Designing a minibinder against an AsnC/Lrp ligand binding domain

A tryptophan, the only one in the target, sits among phenylalanines, aliphatic side chains and a few charged residues on a site built mostly from strands. The target is a transcription regulator AsnC/Lrp ligand binding domain-containing protein, or possibly one domain of it.

Target sequence: MAVGFVLITTSPGREIEVREEVSKFETVVGQWIVFGMHDLFVKIEADDESELTRCIIQDIRNIPGISETRTLIGAEI

Starting minibinder, 81 residues: SSPEKTGVAFAPFILVLRGEMSMEEANKAMARGMRAAREEPEKYSEFLRELDEVETFEEAERVIEKHPEVFEELVREMRNQ

Backbone model:
């Protein structure tokens, strides 16, 4: 099992939309509004680092309304 | 976003991964860390910029090992101020 964190910056006016879309993925185990209303911190869990990376690229980064992402991939548990 | 913002966001979550901080504490710690970084940019900016560049936990640990006193001071600010 691998853990990752994604810091998401949303486009103004699209914060709720992005939070709703993020919550739909089973890999997303937590999300928090941070710094201000335009930033979302997301914790993800997957079977391994390859699957974690796939979820970030194929699921999260494809959500409309995201202006920037930054990722930290953790060690397997 | 700025390197300081990203580095400040990642630092407390390293502690969460180590089992040393809860997620709720980490969220509060980010605000305290950002304040510290803004008040003393010369102390923190290089460390936070390097943390911004990492993609894995192992890379983050290496940045911390390179800047142990700066990390320790940032953690202190994040937990108790």
């Amino acid at each position: 099992m691998a853990v990752g964190f994604v810091l998401i910056t949303t486009s103004p006016g699209r914060e709720i939309e992005v939070r709703e879309e993020v919550s739909k993925f089973e890999t997303v185990v937590g999300q928090w509004i941070v710094f201000g209303m335009h930033d979302l911190f997301v914790k993800i869990e997957a079977d391994d680092e390859s699957e974690l990376t796939r979820c970030i690229i194929q699921d999260i980064r494809n959500i409309p309304g995201i202006s920037e992402t930054r990722t930290l991939i953790g060690a397997e548990i | 976003s700025s390197p300081e913002k990203t580095g400040v966001a990642f630092a407390p979550f390293i502690l969460v991964l180590r089992g040393e901080m809860s997620m709720e504490e980490a969220n509060k710690a980010m605000a305290r860390g950002m304040r510290a970084a803004r008040e003393e940019p010369e102390k923190y900016s290089e460390f936070l910029r390097e943390l911004d560049e990492v993609e894995t936990f192992e890379e983050a640990e290496r940045v911390i090992e390179k800047h142990p006193e700066v990390f320790e001071e940032l953690v202190r600010e994040m937990r108790n101020q």

All structures and binding effects here are computed estimates that only experiments could confirm. Each mutant is made from the running best, initially the starting design, and compared with it. Substitutions come in pairs, so their separate effects remain uncertain. Residues belong to the binder unless marked as the target's.

Q: Met23 rests against target Phe5 and Trp32, while Glu53 grazes target Arg70. Is M23A with E53Q expected to increase affinity?

A: No; a decrease is expected. The mutant cannot be placed reliably, but alanine plausibly leaves a gap beside the two rings.

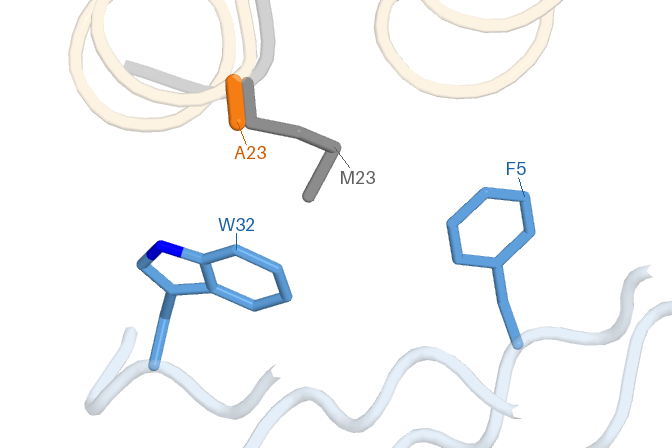
M23A, overlaid on the earlier pose, beside target Phe5 and Trp32, with the old side chain gray, the new one orange and target residues blue. Each close-up shows one of several predicted models, with close polar atoms joined by dashes; the discussion ignores those that don't recur across predictions.

Q: Glu53 brushes target Arg70, and Glu55 shares a backbone hydrogen bond with target Ile73. Could you say whether E53D with E55R favours binding?

A: The prediction is unfavourable. No dependable bound structure emerges, so contacts cannot show whether the shortening or the charge reversal matters.

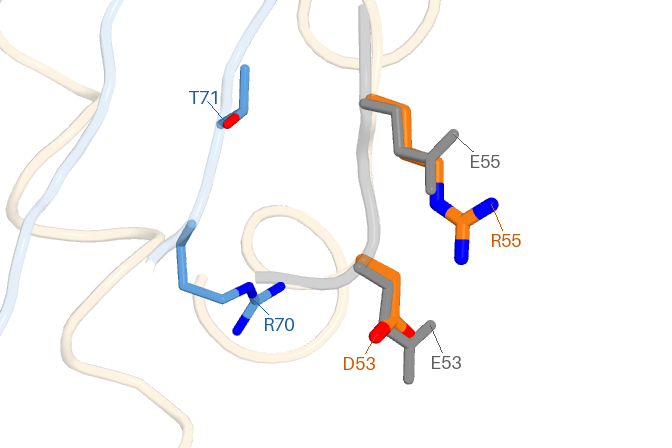
E55R and E53D with target Arg70 and Thr71.

Q: Pro12 in helix 1 has no lasting target contact, and Asn27 in helix 2 skims target Ile33 and Val34. Is the interaction likely to be reinforced by P12A with N27S?

A: Yes, it is predicted to be greatly reinforced, and both substitutions are kept. Ser27 settles against target Trp32, while Phe13, Val16 and Met23 gain target Leu72, Phe5 and Phe41, respectively. Removing proline may regularise helix 1, and the smaller serine may let helix 2 sit closer.

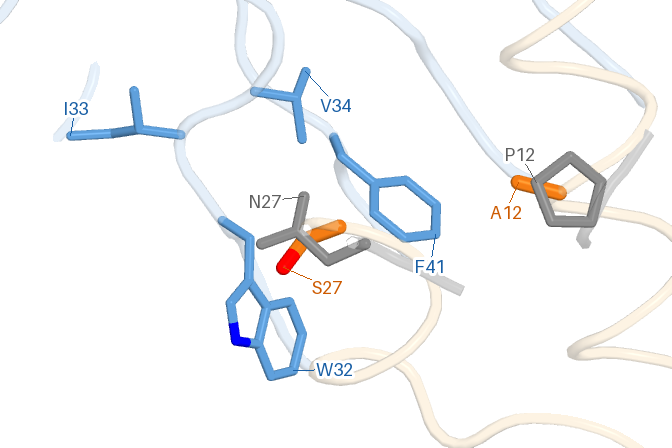
N27S and P12A with target Trp32, Ile33, Val34 and Phe41.

Q: Met23 now contacts target Phe5, Trp32, Phe41 and Lys43, and Glu55 pairs backbones with target Ile73. Is the mutant with M23F and E55K a poorer binder than the running best?

A: Yes, far poorer in the model. Phe23 keeps those neighbours and adds target Gly30, and Lys55 keeps the backbone bond. The contacts do not explain the loss, though a rigid ring may fit less well than flexible methionine.

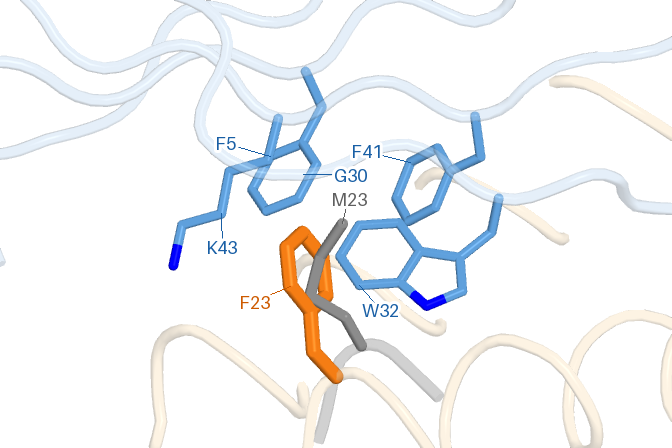
M23F among target Phe5, Gly30, Trp32, Phe41 and Lys43.

Q: Thr56 grazes target Leu72 and Ile73. Phe57 in helix 4 lies on target Phe5, Leu72 and Gly74 and pairs backbones with target Ile73. How do T56I and F57Y affect the thermodynamic favourability of binding?

A: It is computed to go down sharply, with no trustworthy placement of the binder. Tyrosine's hydroxyl may be hard to accommodate among nonpolar neighbours, or isoleucine may disturb the preceding loop.

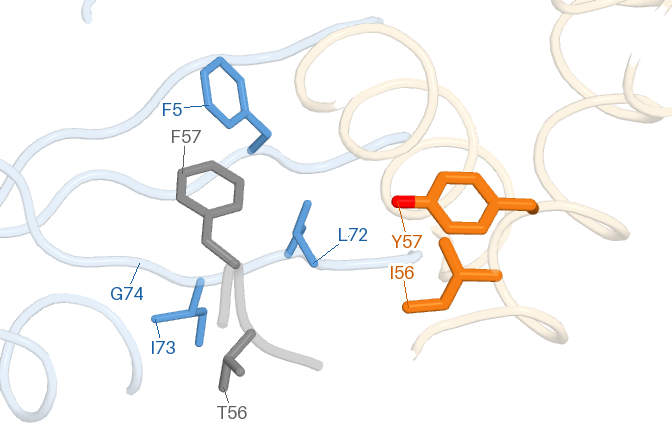
F57Y and T56I, overlaid on the earlier pose, with target Phe5, Leu72, Ile73 and Gly74.

Q: Lys5 lies along target Phe35 and forms a salt bridge with target Asp39, while Leu17 just reaches target Phe5 and Glu76. How do K5R and L17M change affinity?

A: They are predicted to lower it. Arg5 retains both interactions, and Met17 rests on target Val3 and Phe5, so the contacts offer no clear cause.

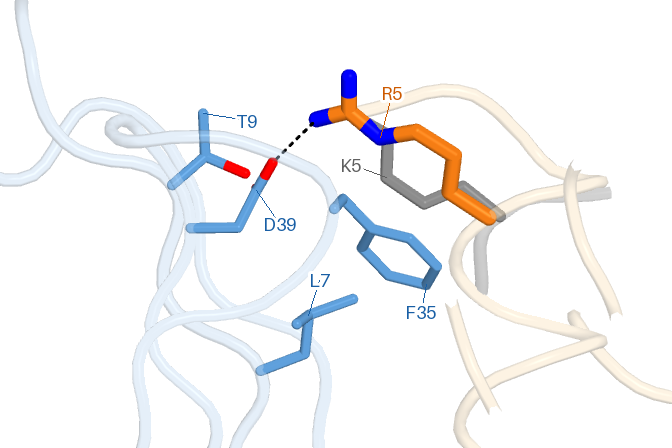
K5R with target Leu7, Thr9, Phe35 and Asp39.

Q: Loop residue Val54 brushes target Thr71 and Leu72, and Phe57 covers target Phe5, Leu72 and Gly74. Is V54A with F57I expected to increase affinity?

A: Yes, an increase is expected, and this becomes the running best. Ile57 preserves the backbone bond and lies against target Ile73 and Gly74, while Ala60 gains target Leu72. Smaller side chains may let this segment nestle against the target strand.

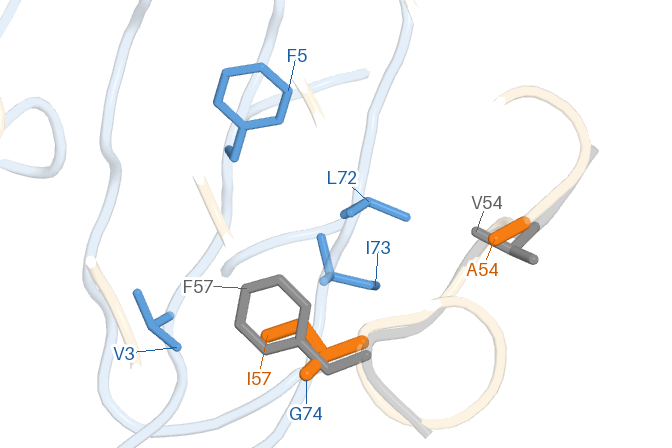
F57I and V54A with target Val3, Phe5, Leu72, Ile73 and Gly74.

Q: Lys5 forms a salt bridge with target Asp39, as Asp52 in helix 3 does with target Arg70. Would K5V with D52Q be favourable for binding?

A: No, it is modelled as strongly unfavourable. Val5 only grazes target Leu7, and Val8 and Ala9 also leave target Phe35. Gln52 still hydrogen-bonds to target Arg70, but this probably cannot make up for losing both salt bridges.

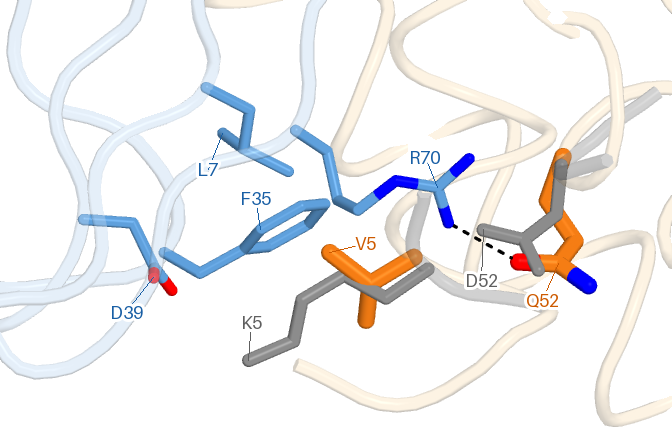
K5V and D52Q with target Leu7, Phe35, Asp39 and Arg70.

Q: Leu17 in helix 1 now skims target Val3, and Glu73 in helix 5 has no steady target partner. Are L17Q and E73S likely to reinforce the interaction?

A: Yes, reinforcement is predicted, and both are carried forward. Gln17 leans on target Phe5, Phe13 adds target Val6 and Leu7, and Val16 adds target Phe41. Ser73 makes no lasting contact. Glutamine may suit the rim of the interface, where its amide could stay hydrated.

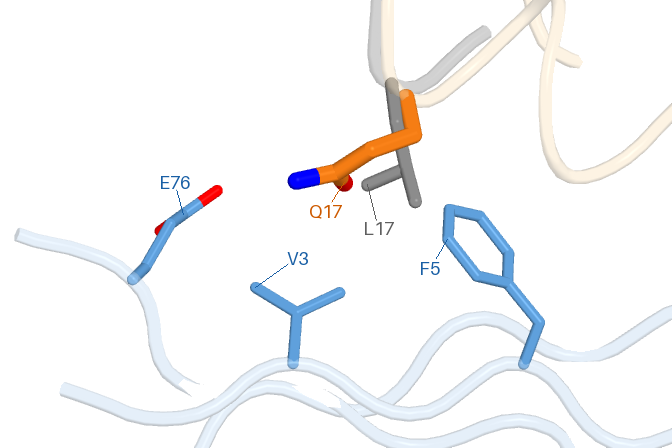
L17Q with target Val3, Phe5 and Glu76.

Q: Phe10 in helix 1 spans target Arg70, Thr71 and Leu72, and Asp52 pairs with that arginine's charge. Do F10I and D52A make a poorer binder than the running best?

A: Yes, a much poorer one is predicted. Of those partners, Ile10 keeps only target Leu72. Backbone bonds from Ala52, Glu53 and Ala54 to target Arg70 apparently cannot replace the broad ring and the salt bridge.

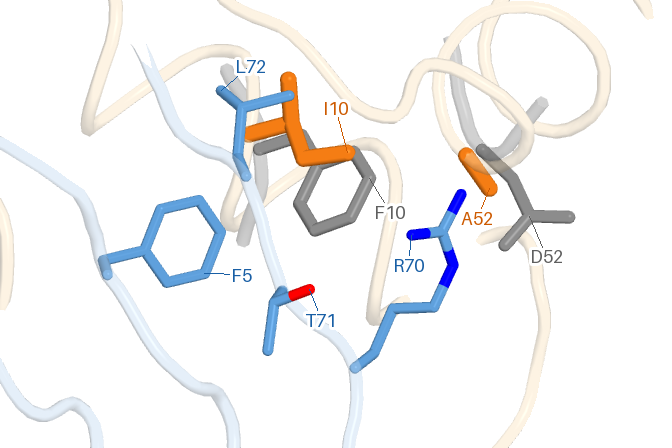
F10I and D52A with target Phe5, Arg70, Thr71 and Leu72.

Q: Phe10 covers target Arg70 through Leu72, and Gln17 meets target Phe5. How is the favourability of binding affected by F10I with Q17L?

A: It goes down in the model. Ile10 contacts target Phe5 and Leu72, and Leu17 meets target Val3. Phe13 trades target Val6, Leu7 and Leu72 for target Gly4 and Lys43, suggesting a less suitable seating of helix 1.

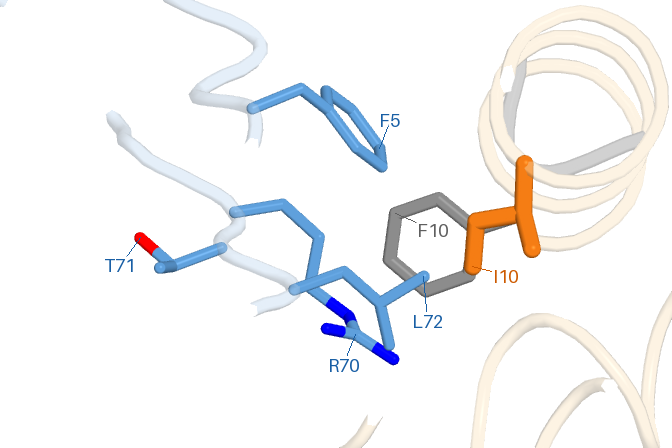
F10I with target Phe5, Arg70, Thr71 and Leu72.

Q: Ala26 in helix 2 lightly touches target Phe41, and Glu55 bonds to the backbone of target Ile73. How do A26S and E55N change affinity?

A: They are expected to lower it. Both contacts persist, but Ser27 loses target Trp32. A hydroxyl near the target's aromatic patch may nudge helix 2, or the lost negative charge may matter.

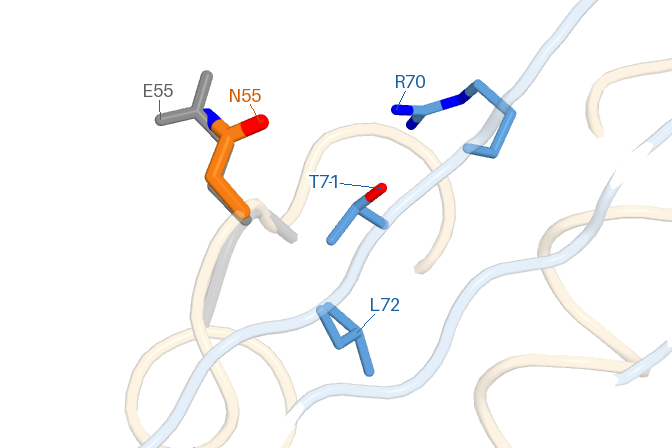
E55N with target Arg70, Thr71 and Leu72.

Q: Phe10 lies across target Arg70 through Leu72, whereas Leu74 in helix 5 has no stable target contact. Is F10I with L74F likely to reinforce the interaction?

A: No, it is predicted to be severely undermined. Ile10 merely brushes target Arg70 and Leu72, Phe13 loses target Leu7, and Phe74 finds no target partner. Gains at Ala54 and Ile57 seem insufficient to offset the missing ring, though Phe74 could also strain the binder's fold.

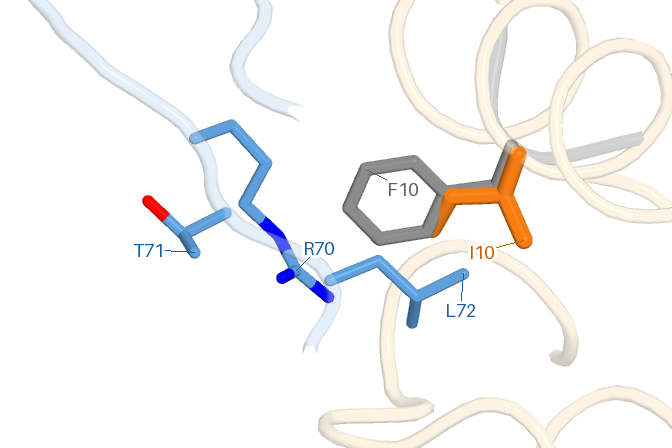
F10I with target Arg70, Thr71 and Leu72.

Q: Gln17 rests on target Phe5, and Asp52 holds target Arg70 by a salt bridge and a backbone bond. Is the mutant with Q17L and D52A a poorer binder?

A: Yes, it is computed to be poorer. Both new residues make only glancing contacts, and Phe13 and Val16 lose some of their packing. The missing charge pair and a looser helix 1 may both contribute.

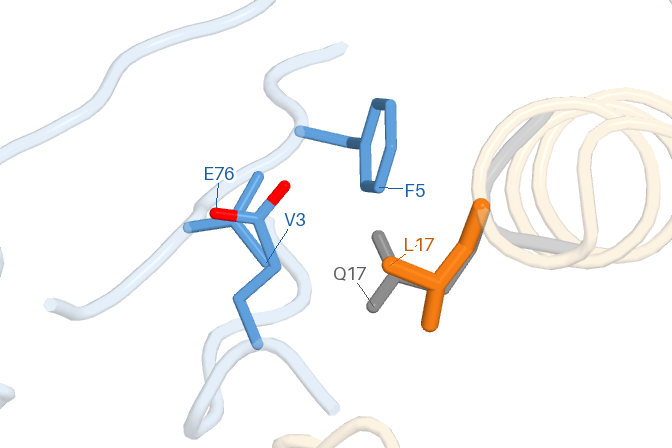
Q17L with target Val3, Phe5 and Glu76.

Q: Phe13 reaches target Phe5, Val6, Leu7, Phe41 and Leu72, while Ile57 meets target Phe5, Ile73 and Gly74. What do F13I and I57M do to the favourability of binding?

A: It is predicted to fall. Met57 adds target Leu72, but Ile13 retains only the two target phenylalanines, and Val16 loses both. Isoleucine probably lacks the reach to span this hydrophobic surface.

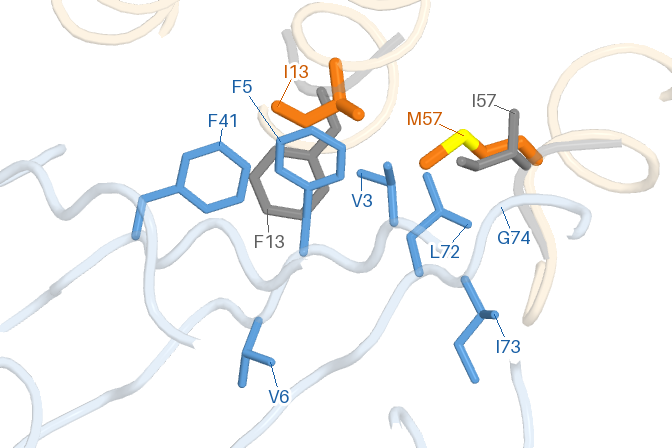
I57M and F13I with target residues including Phe5, Val6, Phe41 and Leu72.

Q: Met23 sits among target Gly30, Trp32, Phe41 and Lys43, and Ala54 skims target Arg70 through Leu72. How do M23F and A54I change affinity?

A: They are expected to lower it greatly. No reliable complex is obtained, so crowding by the bulkier side chains is only a guess.

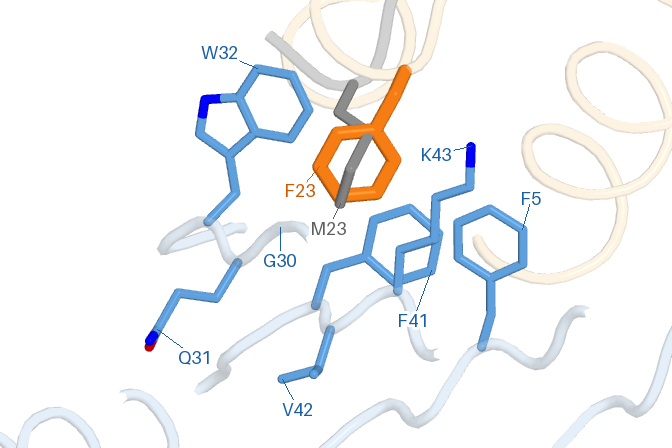
M23F with target residues including Gly30, Trp32, Phe41 and Lys43.

Q: Lys5 engages target Phe35 and Asp39, and Ser27 touches target Trp32. Is K5I with S27I expected to increase affinity?

A: No; a large decrease is expected. Both aromatic contacts survive and Ile27 adds target Val34, but the salt bridge disappears, and Phe13 and Val16 shed contacts. The lost charge, extra bulk at position 27, or both may be responsible.

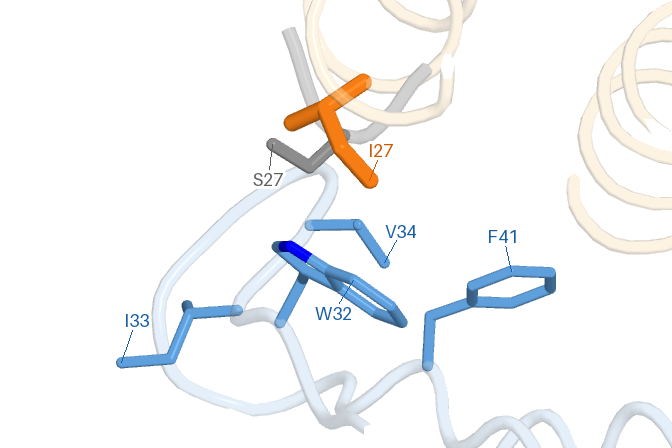
S27I with target Trp32, Ile33, Val34 and Phe41.

Q: Lys5 and Val8 both lean on target Phe35, with the lysine also bridging to target Asp39. Could you say whether K5E with V8F is favourable?

A: The prediction is strongly unfavourable. Both new residues still meet target Phe35, but Glu5 places a negative charge near target Asp39, and Phe13 loses target Val6 and Leu7. Repulsion is a likely contributor.

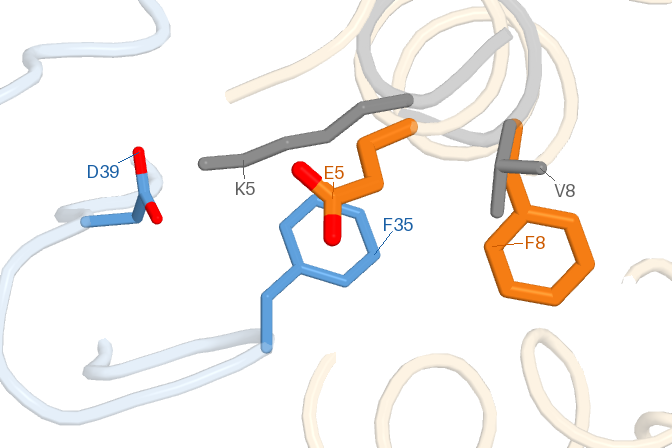
K5E and V8F with target Phe35 and Asp39.

The overall best design carries P12A, L17Q, N27S, V54A, F57I and E73S. It is predicted to bind far better than the start, with a confidently modelled interface.

Final sequence: SSPEKTGVAFAAFILVQRGEMSMEEASKAMARGMRAAREEPEKYSEFLRELDEAETIEEAERVIEKHPEVFESLVREMRNQ

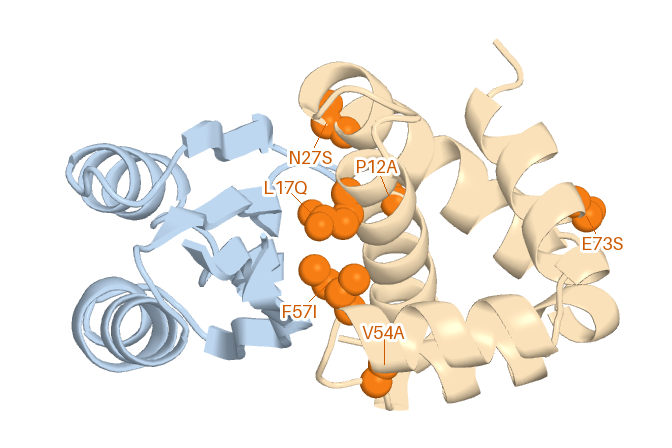
The final complex, with the target pale blue, the binder pale orange and side chains that differ from the start as orange spheres.

For this target, the predictions favour aromatic rings at binder positions 10 and 13 lying across the strands, and flexible Met23 beside target Trp32 and Phe41. Around that hydrophobic centre they favour salt bridges from Lys5 to target Asp39 and from Asp52 to target Arg70, plus backbone bonds from Glu55 and Ile57 to target Ile73. Small residues at 27 and 54, alanine over proline at 12, and glutamine at 17 accompany better predicted binding.

As far as paired substitutions can show, the changes to avoid are removing or reversing the charges at 5, 52 and 55, trading either central ring for isoleucine, replacing Met23 with alanine or phenylalanine, and adding bulk at 27 or 54.